# Substitutions in an antibody Fv against a heavy-metal-associated domain

The target is a heavy-metal-associated domain-containing protein from Eubacteriales.

Target sequence: MNQVHYNVSGLINNPVKTQVKNVLEEIDGVQKVNIDLGRSTVEVHYNDPADDCSIRNAIEHVGCKVND

Starting Fv, numbered sequentially along each chain: VH: EVKLQESGPGLVAPSQSLSITCTVSGFDVKYQHVNWVRQPPGKGLEWLGMIDADGEKTYNSALKSRLSISKDNSKSQVFLKMNSLQTDDTARYYCARRYLSPGGERGAYWGQGTSVTVSS VL: DIELTQSPASLAVSLGQRATISCRASKSVKLLDANRLFWYQQKPGQPPKLLIYLASKRASGVPDRFWGSGSGTDFTLNIHPVEEEDAATYYCQHDLLNPRTFGAGTKLEIK

In silico complex, binder last:
């Protein structure tokens, strides 16, 4: 079990949160998605075949930006 | 291989309830969302609702009072229930999900649909 | 609710020519910088197949003769060159808000 915890710009409202949750639930291997609008964070628990790169890219395709 | 298969009653009398089961394989409904869509004969597609990984449901607002979506993660099944059926609820009912591949490409998986006719 | 109006309702196009299908939304379907607009193809007796996501991106396995364009409220699906297997009904859909409305569809015939 792997996990990532990102700071994410663009988590401005519930519609964006919903879109991020939806796109992450489209990735095989993603198991848990925690999105905190107040802290602007996304936490993802995952196994193969999901990886950090595909999760990051998915979040950014919503229109958000993943900050290191 | 990802597969979704709808199973329903075929013929239902007006005013009765409809129950349809979507049985899935190749992915886990515990972690993935599922949508319901219907299509009346010769007509277009109508989104009915969805259930997400956490069991949160959203519904087509026009039908919300008559719809219920639920799931059983251990059986790999998602359920659609609709009350107070009328003849204009005659349609093919689909379950579906969108996916994102490791290569970053997107697609969708749909069941073949199950035909439901509402008639006396 | 956001209504999607497709035009034309049907069209007939010769092999090798361009088909252009329009989808107009009653409200903008843009969230952040992403247009929440999708195109599906449905052949008779089959479930729909995703062609285009986020207005302009091709789904898995979709040939590059299909492409989408537009932003906000006005979108197009283009098919060029049109081939025999493209005879189908095409639907736009948004997923910005519930209900995730489909357009009424555009039937493409090969003449």
């Amino acid at each position: 079990m792997n996990q990532v915890h990102y700071n994410v710009s663009g988590l401005i409202n519930n519609p964006v949160k919903t879109q991020v949750k939806n796109v992450l639930e489209e990735i095989d291997g993603v198991q848990k998605v925690n999105i905190d609008l107040g802290r602007s964070t996304v936490e993802v628990h995952y196994n193969d075949p999901a990886d950090d790169c595909s999760i990051r890219n998915a979040i950014e395709h919503v229109g958000c930006k993943v900050n290191d | 291989e990802v597969k979704l298969q709808e199973s329903g009653p075929g013929l239902v009398a007006p005013s009765q309830s409809l129950s349809i089961t979507c049985t899935v394989s190749g992915f886990d409904v515990k972690y993935q969302h599922v949508n319901w869509v219907r299509q009346p004969p010769g007509k277009g597609l109508e989104w009915l609702g969805m259930i997400d990984a956490d069991g949160e449901k959203t519904y087509n607002s026009a039908l919300k009072s008559r719809l219920s979506i639920s799931k059983d993660n251990s059986k790999s099944q998602v359920f659609l229930k609709m009350n107070s059926l009328q003849t204009d609820d005659t349609a093919r009912y689909y379950c579906a999900r969108r996916y994102l591949s490791p290569g970053g490409e997107r697609g969708a998986y749909w069941g073949q649909g199950t035909s439901v006719t509402v008639s006396s | 609710d956001i209504e999607l109006t497709q035009s034309p309702a049907s069209l007939a196009v010769s092999l090798g020519q361009r088909a252009t299908i329009s989808c107009r939304a009653s409200k903008s379907v843009k969230l952040l910088d992403a247009n929440r607009l999708f195109w599906y193809q449905q052949k008779p007796g089959q479930p729909p197949k995703l062609l285009i996501y986020l207005a302009s991106k091709r789904a898995s396995g979709v040939p590059d003769r299909f492409w989408g364009s537009g932003s906000g409220t006005d979108f197009t699906l283009n098919i060029h060159p049109v081939e025999e297997e493209d005879a189908a009904t095409y639907y736009c859909q948004h997923d910005l808000l519930n209900p995730r409305t489909f357009g009424a569809g555009t039937k493409l015939e090969i003449k």

All structures and binding outcomes here are computed predictions, not measurements.

## 1. Light L31T

Light L31T, in CDR-L1, is computed to be unfavorable. Leucine lies against target helix residues P15, V16 and Q19, whereas threonine only grazes V16, Q19 and V62. Light R36 and light D95 also lose their hydrogen bonds to target Q19. The shorter, more polar side chain probably covers this largely nonpolar patch less well. The starting design remains the template.

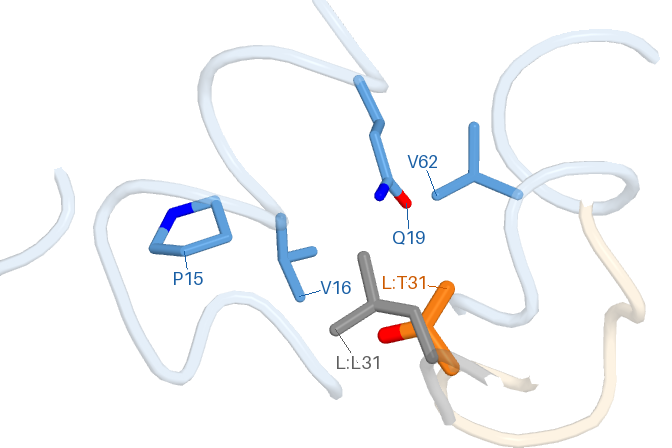
Light L31T near target P15, V16, Q19 and V62, with the old side chain gray, the new one orange and target residues blue. The close-ups each come from a single predicted structure, whose polar contacts are dashed; some don't hold up in repeat predictions, and the text doesn't count them.

## 2. Light A34V

Predicted affinity rises with light A34V, in CDR-L1. Alanine hardly reaches target H61 and V62, while valine rests against V62, suggesting that its extra methyl groups fill a small hydrophobic gap. Heavy R106 and light K57 gain contact with target H61, although light L32 leaves target C64. This candidate becomes the template.

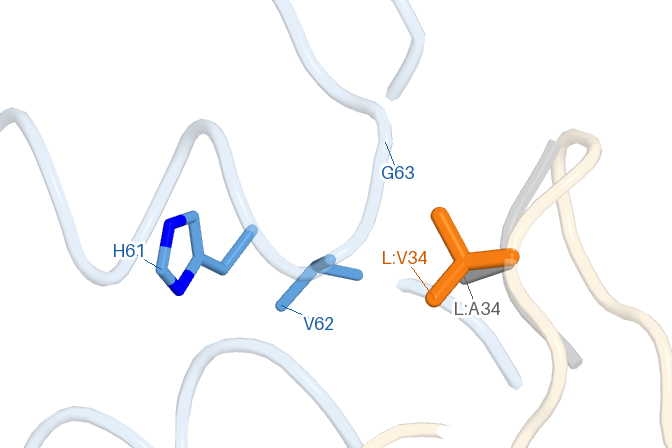
Light A34V beside target H61, V62 and G63.

## 3. Light D95S

Light D95S, in CDR-L3, lowers predicted affinity sharply. Both residues hydrogen-bond to target Q19 through their backbone, so that contact does not explain the drop. Elsewhere, heavy R106 loses its bond to target H61 and light R36 gains one to the backbone of target V62. The aspartate may help organize neighboring side chains. The template is unchanged.

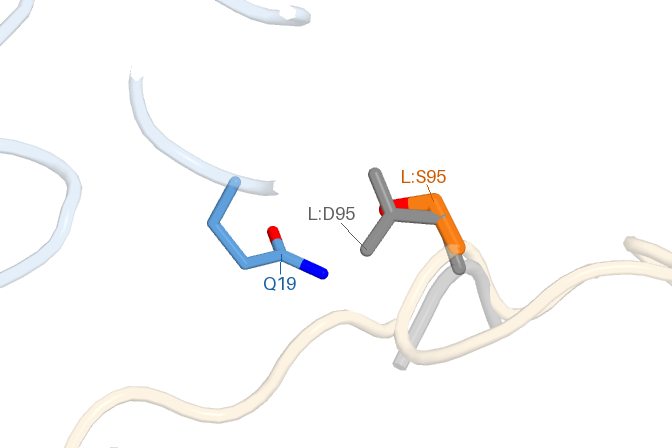
Light D95S with target Q19.

## 4. Heavy R97Y, light L31F and light V34L

Together, heavy R97Y, light L31F and light V34L are computed to be strongly unfavorable, and the complex cannot be placed reliably. In the template, heavy R97 of CDR-H3 forms a salt bridge with target D28 and a hydrogen bond to the E26 backbone. The two CDR-L1 residues cover target V16, Q19 and V62. Lost charge pairing or crowding could be responsible, but the effects cannot be separated. None is kept.

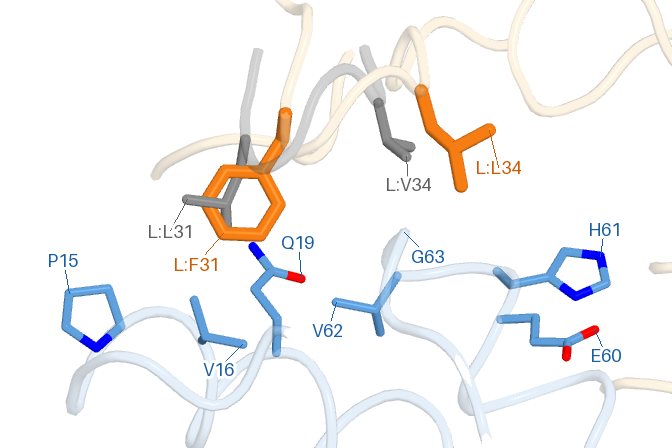
Light L31F and V34L near target P15, V16, Q19, H61 and V62.

## 5. Heavy A53K

Heavy A53K, in CDR-H2, leaves predicted affinity about level. Lysine still lies against target E25 but lacks alanine's backbone hydrogen bond to it. No salt bridge forms, so the added charge appears to go unused. The template retains alanine.

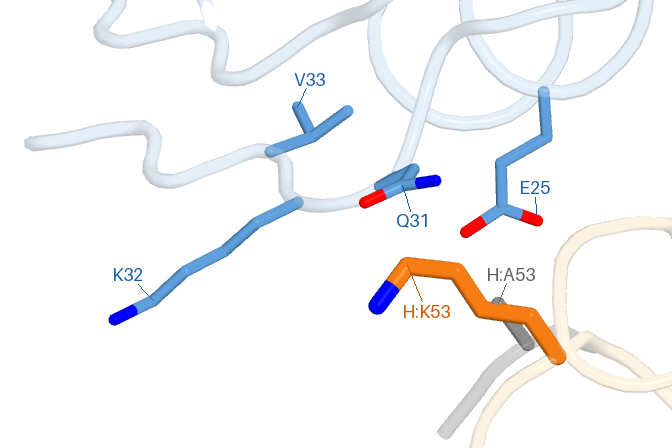
Heavy A53K near target E25, Q31, K32 and V33.

## 6. Heavy L100F and light Y53S

The pairing of heavy L100F, in CDR-H3, with light Y53S, in the framework, is computed to be favorable. Leucine contacts target I27 and A58. Phenylalanine keeps these and the main-chain hydrogen bond to E26, while extending over V23, E26, N57 and H61. Light Y53 only brushes target H61, and serine makes no lasting contact. The ring spanning two helical segments is a plausible source of the gain, although neither substitution is tested alone. Both enter the template.

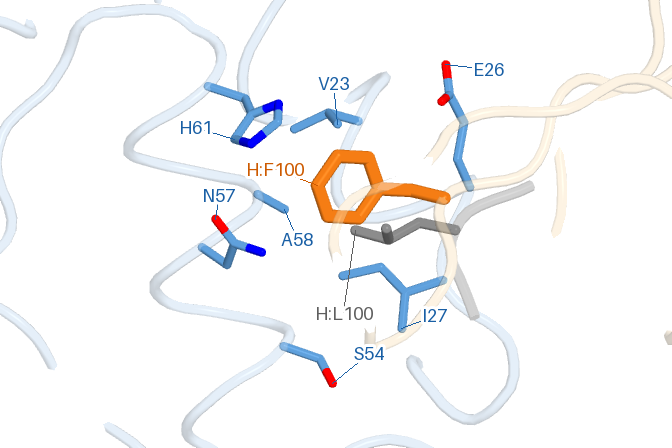
Heavy L100F among target V23, E26, I27, N57, A58 and H61.

## 7. Heavy Y99W, heavy G104Y and light D95W

Predicted affinity falls steeply with heavy Y99W, heavy G104Y and light D95W. The two CDR-H3 positions stay peripheral, with heavy 99 skimming target E26 and heavy 104 skimming N57 and H61. Light W95 keeps the backbone bond to target Q19 and adds contact with N22, and light R36 again bonds to the target V62 backbone. Losing the aspartate is a reasonable suspect given candidate 3, but the other substitutions may contribute. The template stands.

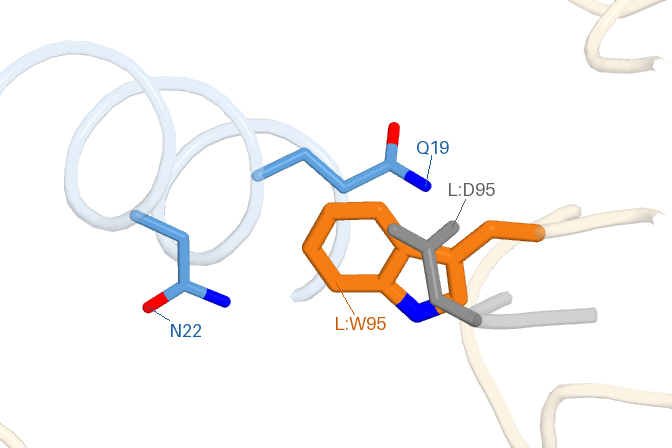
Light D95W beside target Q19 and N22.

## 8. Heavy G103D

Heavy G103D, in CDR-H3, is computed to be neutral. Glycine and aspartate both make only glancing contact with target N57, so the new carboxylate probably faces solvent. It is not carried forward.

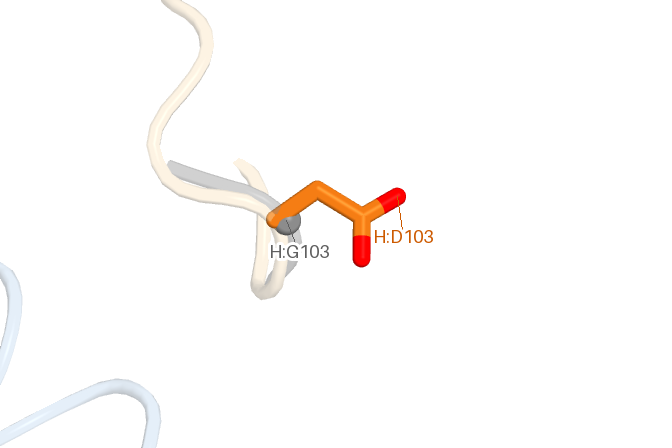
Heavy G103D, with no target residue near enough to be drawn.

## 9. Heavy D52Y, R97N and R106K

With heavy D52Y, R97N and R106K, predicted affinity falls. In CDR-H2, tyrosine trades the salt bridge to target K21 for packing against K21 and E25 and a hydrogen bond to N22, while heavy E56 pairs with K21 instead. In CDR-H3, asparagine loses the arginine's links to target E26 and D28, whereas heavy K106 preserves the salt bridge to E26. The lost charge pairs at heavy 52 and 97 may outweigh the new contacts. The template is retained.

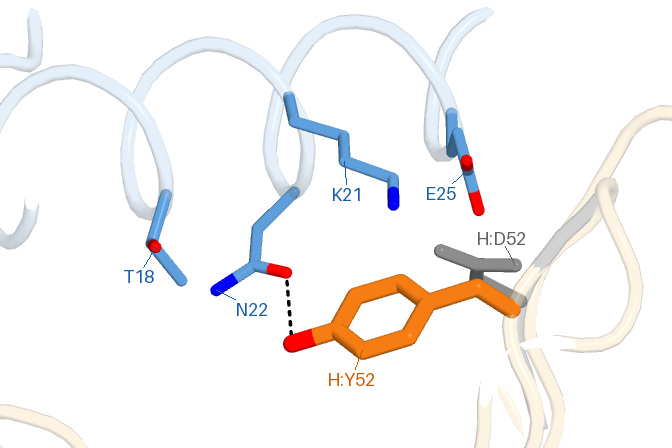
Heavy D52Y near target T18, K21, N22 and E25.

## 10. Heavy D54A

Predicted affinity holds steady with heavy D54A, in CDR-H2. The aspartate pairs with target K21 but also sits near the like charge of E25, and alanine engages neither. Attraction and repulsion may roughly cancel here. The template keeps aspartate.

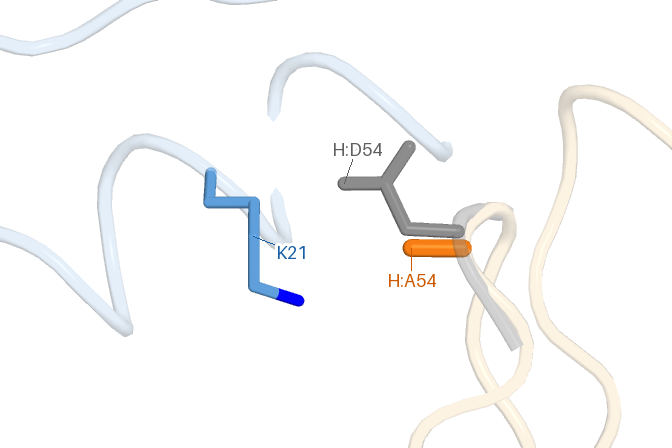
Heavy D54A with target K21.

## 11. Heavy G103R and R106S

Heavy G103R and R106S, both in CDR-H3, produce little change in predicted affinity. Like glycine, arginine at heavy 103 scarcely meets target N57. Serine at heavy 106 gives up the salt bridge to target E26, which suggests that this bridge is dispensable unless the new arginine compensates for its charge. Neither is adopted.

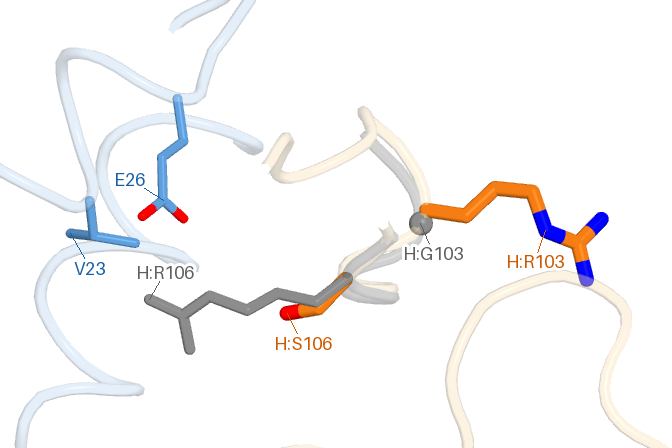
Heavy R106S and G103R, with target V23 and E26.

## 12. Light D95S

On the current template, light D95S is again computed to be strongly unfavorable. The backbone bond to target Q19 persists, and light R36 gains contact with target V62, as it does in every candidate lacking this aspartate. One inference is that light D95 positions or neutralizes that arginine, although the target contacts do not establish this. Aspartate stays.

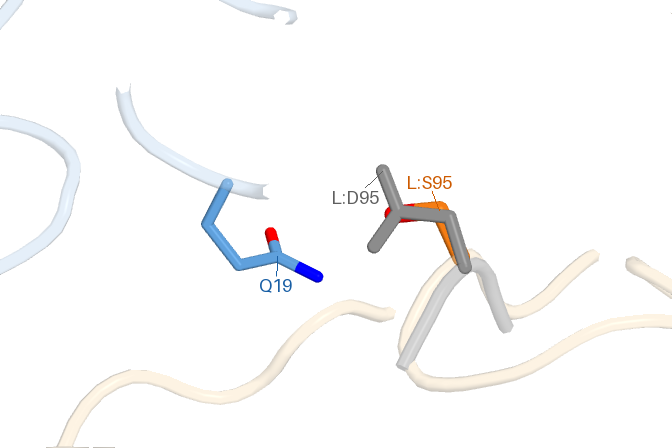
Light D95S next to target Q19.

## 13. Heavy H33I, Y99K and A108D

Predicted affinity rises when heavy H33I, Y99K and A108D are combined. In CDR-H1, isoleucine keeps histidine's contacts with target N22 and E25 but not E26. In CDR-H3, lysine replaces a marginal tyrosine contact with target E26 by a salt bridge to D28, while heavy 108 has no stable target contact in either form. Heavy R98 loses its salt bridge to target E26. A second cation at the acidic loop residue D28 could explain the gain, but its effect is not isolated. All three enter the template.

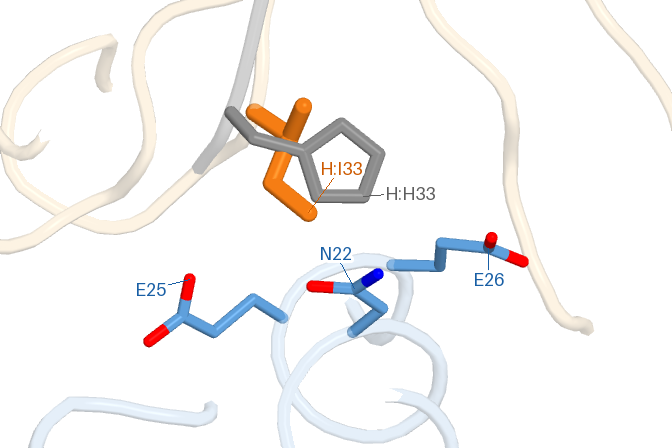
Heavy H33I beside target N22, E25 and E26.

## 14. Heavy D52K and light R36Y

Heavy D52K with light R36Y is computed to be unfavorable. Lysine hydrogen-bonds to target N22 but replaces the salt bridge to K21 with a like charge, and heavy A53 loses its backbone bond to target E25. In CDR-L1, tyrosine still lies against target Q19, but exchanges arginine's hydrogen bond to it for packing and a backbone bond at V62. Either change could account for the loss, and neither is kept.

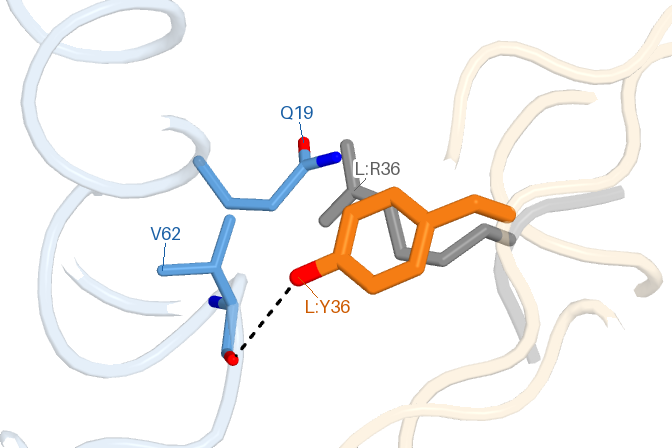
Light R36Y with target Q19 and V62.

## 15. Heavy Q32T

Heavy Q32T, in CDR-H1, has no clear effect on predicted affinity. Glutamine hydrogen-bonds to the backbone of target I27, whereas the shorter threonine only grazes E25. That bond appears to contribute little, perhaps because water can replace it. The template is unchanged.

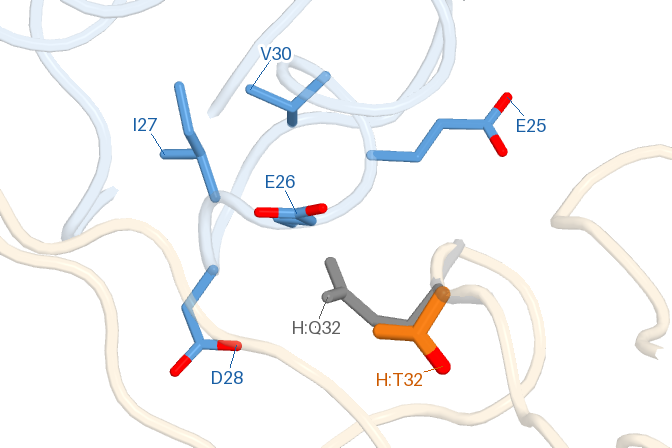
Heavy Q32T near target E25, E26, I27, D28 and V30.

## 16. Heavy A53S

Heavy A53S is computed to be neutral. Serine retains the backbone bond to target E25 and adds a side-chain bond in place of alanine's packing. The new bond may only repay the cost of desolvating the hydroxyl. Alanine remains.

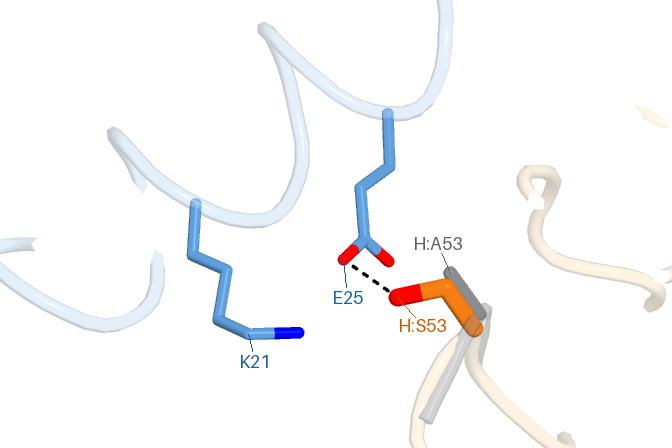
Heavy A53S with target K21 and E25.

## 17. Heavy D54T

With heavy D54T, predicted affinity is essentially unchanged. Threonine loses both the attraction to target K21 and the repulsion from E25, consistent with the balance inferred in candidate 10. It is not adopted.

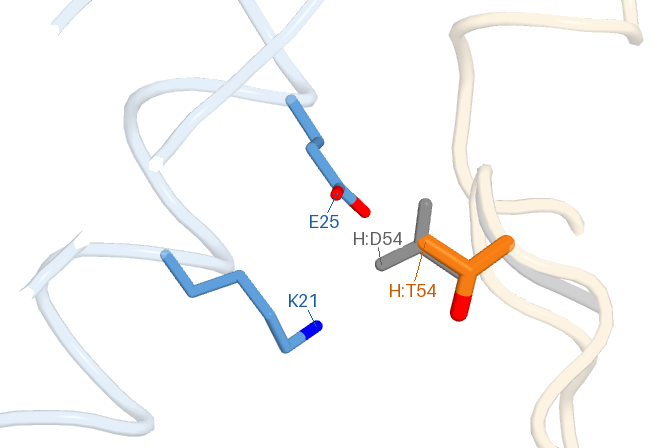
Heavy D54T near target K21 and E25.

## Final design and target preferences

The best design is candidate 13, which carries heavy H33I, Y99K, L100F and A108D and light A34V and Y53S. Its modelled interface is confident, and its predicted affinity is far above that of the starting Fv.

Final sequence: VH: EVKLQESGPGLVAPSQSLSITCTVSGFDVKYQIVNWVRQPPGKGLEWLGMIDADGEKTYNSALKSRLSISKDNSKSQVFLKMNSLQTDDTARYYCARRKFSPGGERGDYWGQGTSVTVSS VL: DIELTQSPASLAVSLGQRATISCRASKSVKLLDVNRLFWYQQKPGQPPKLLISLASKRASGVPDRFWGSGSGTDFTLNIHPVEEEDAATYYCQHDLLNPRTFGAGTKLEIK

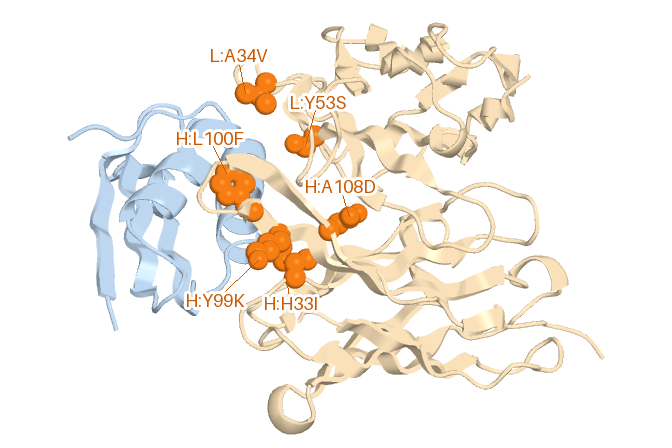
The final complex, with the target pale blue, the binder pale orange and side chains that differ from the start as orange spheres.

The predictions favor hydrophobic side chains fitted to the target's helices: leucine at light 31 against P15 and V16, valine at light 34 against V62, and phenylalanine at heavy 100 across V23, I27, A58 and H61. Only the valine is a gain demonstrated in isolation. Light L32, which is never varied, extends this coverage to target I12, G63 and C64.

Around these contacts, the favored designs place heavy R97 and K99 at target D28, heavy D52 at K21 and light R36 at Q19, although this evidence comes from combined substitutions. Aspartate at light 95 is strongly preferred, even though it meets the target only through its backbone. Heavy 32, 53, 54 and 103 tolerate the changes tried without benefit, as heavy 106 may also do.

The predictions argue against replacing light D95 or shortening light L31 to threonine and, less conclusively, against removing the charges at heavy 52 and 97 or enlarging light 31 and 34 together.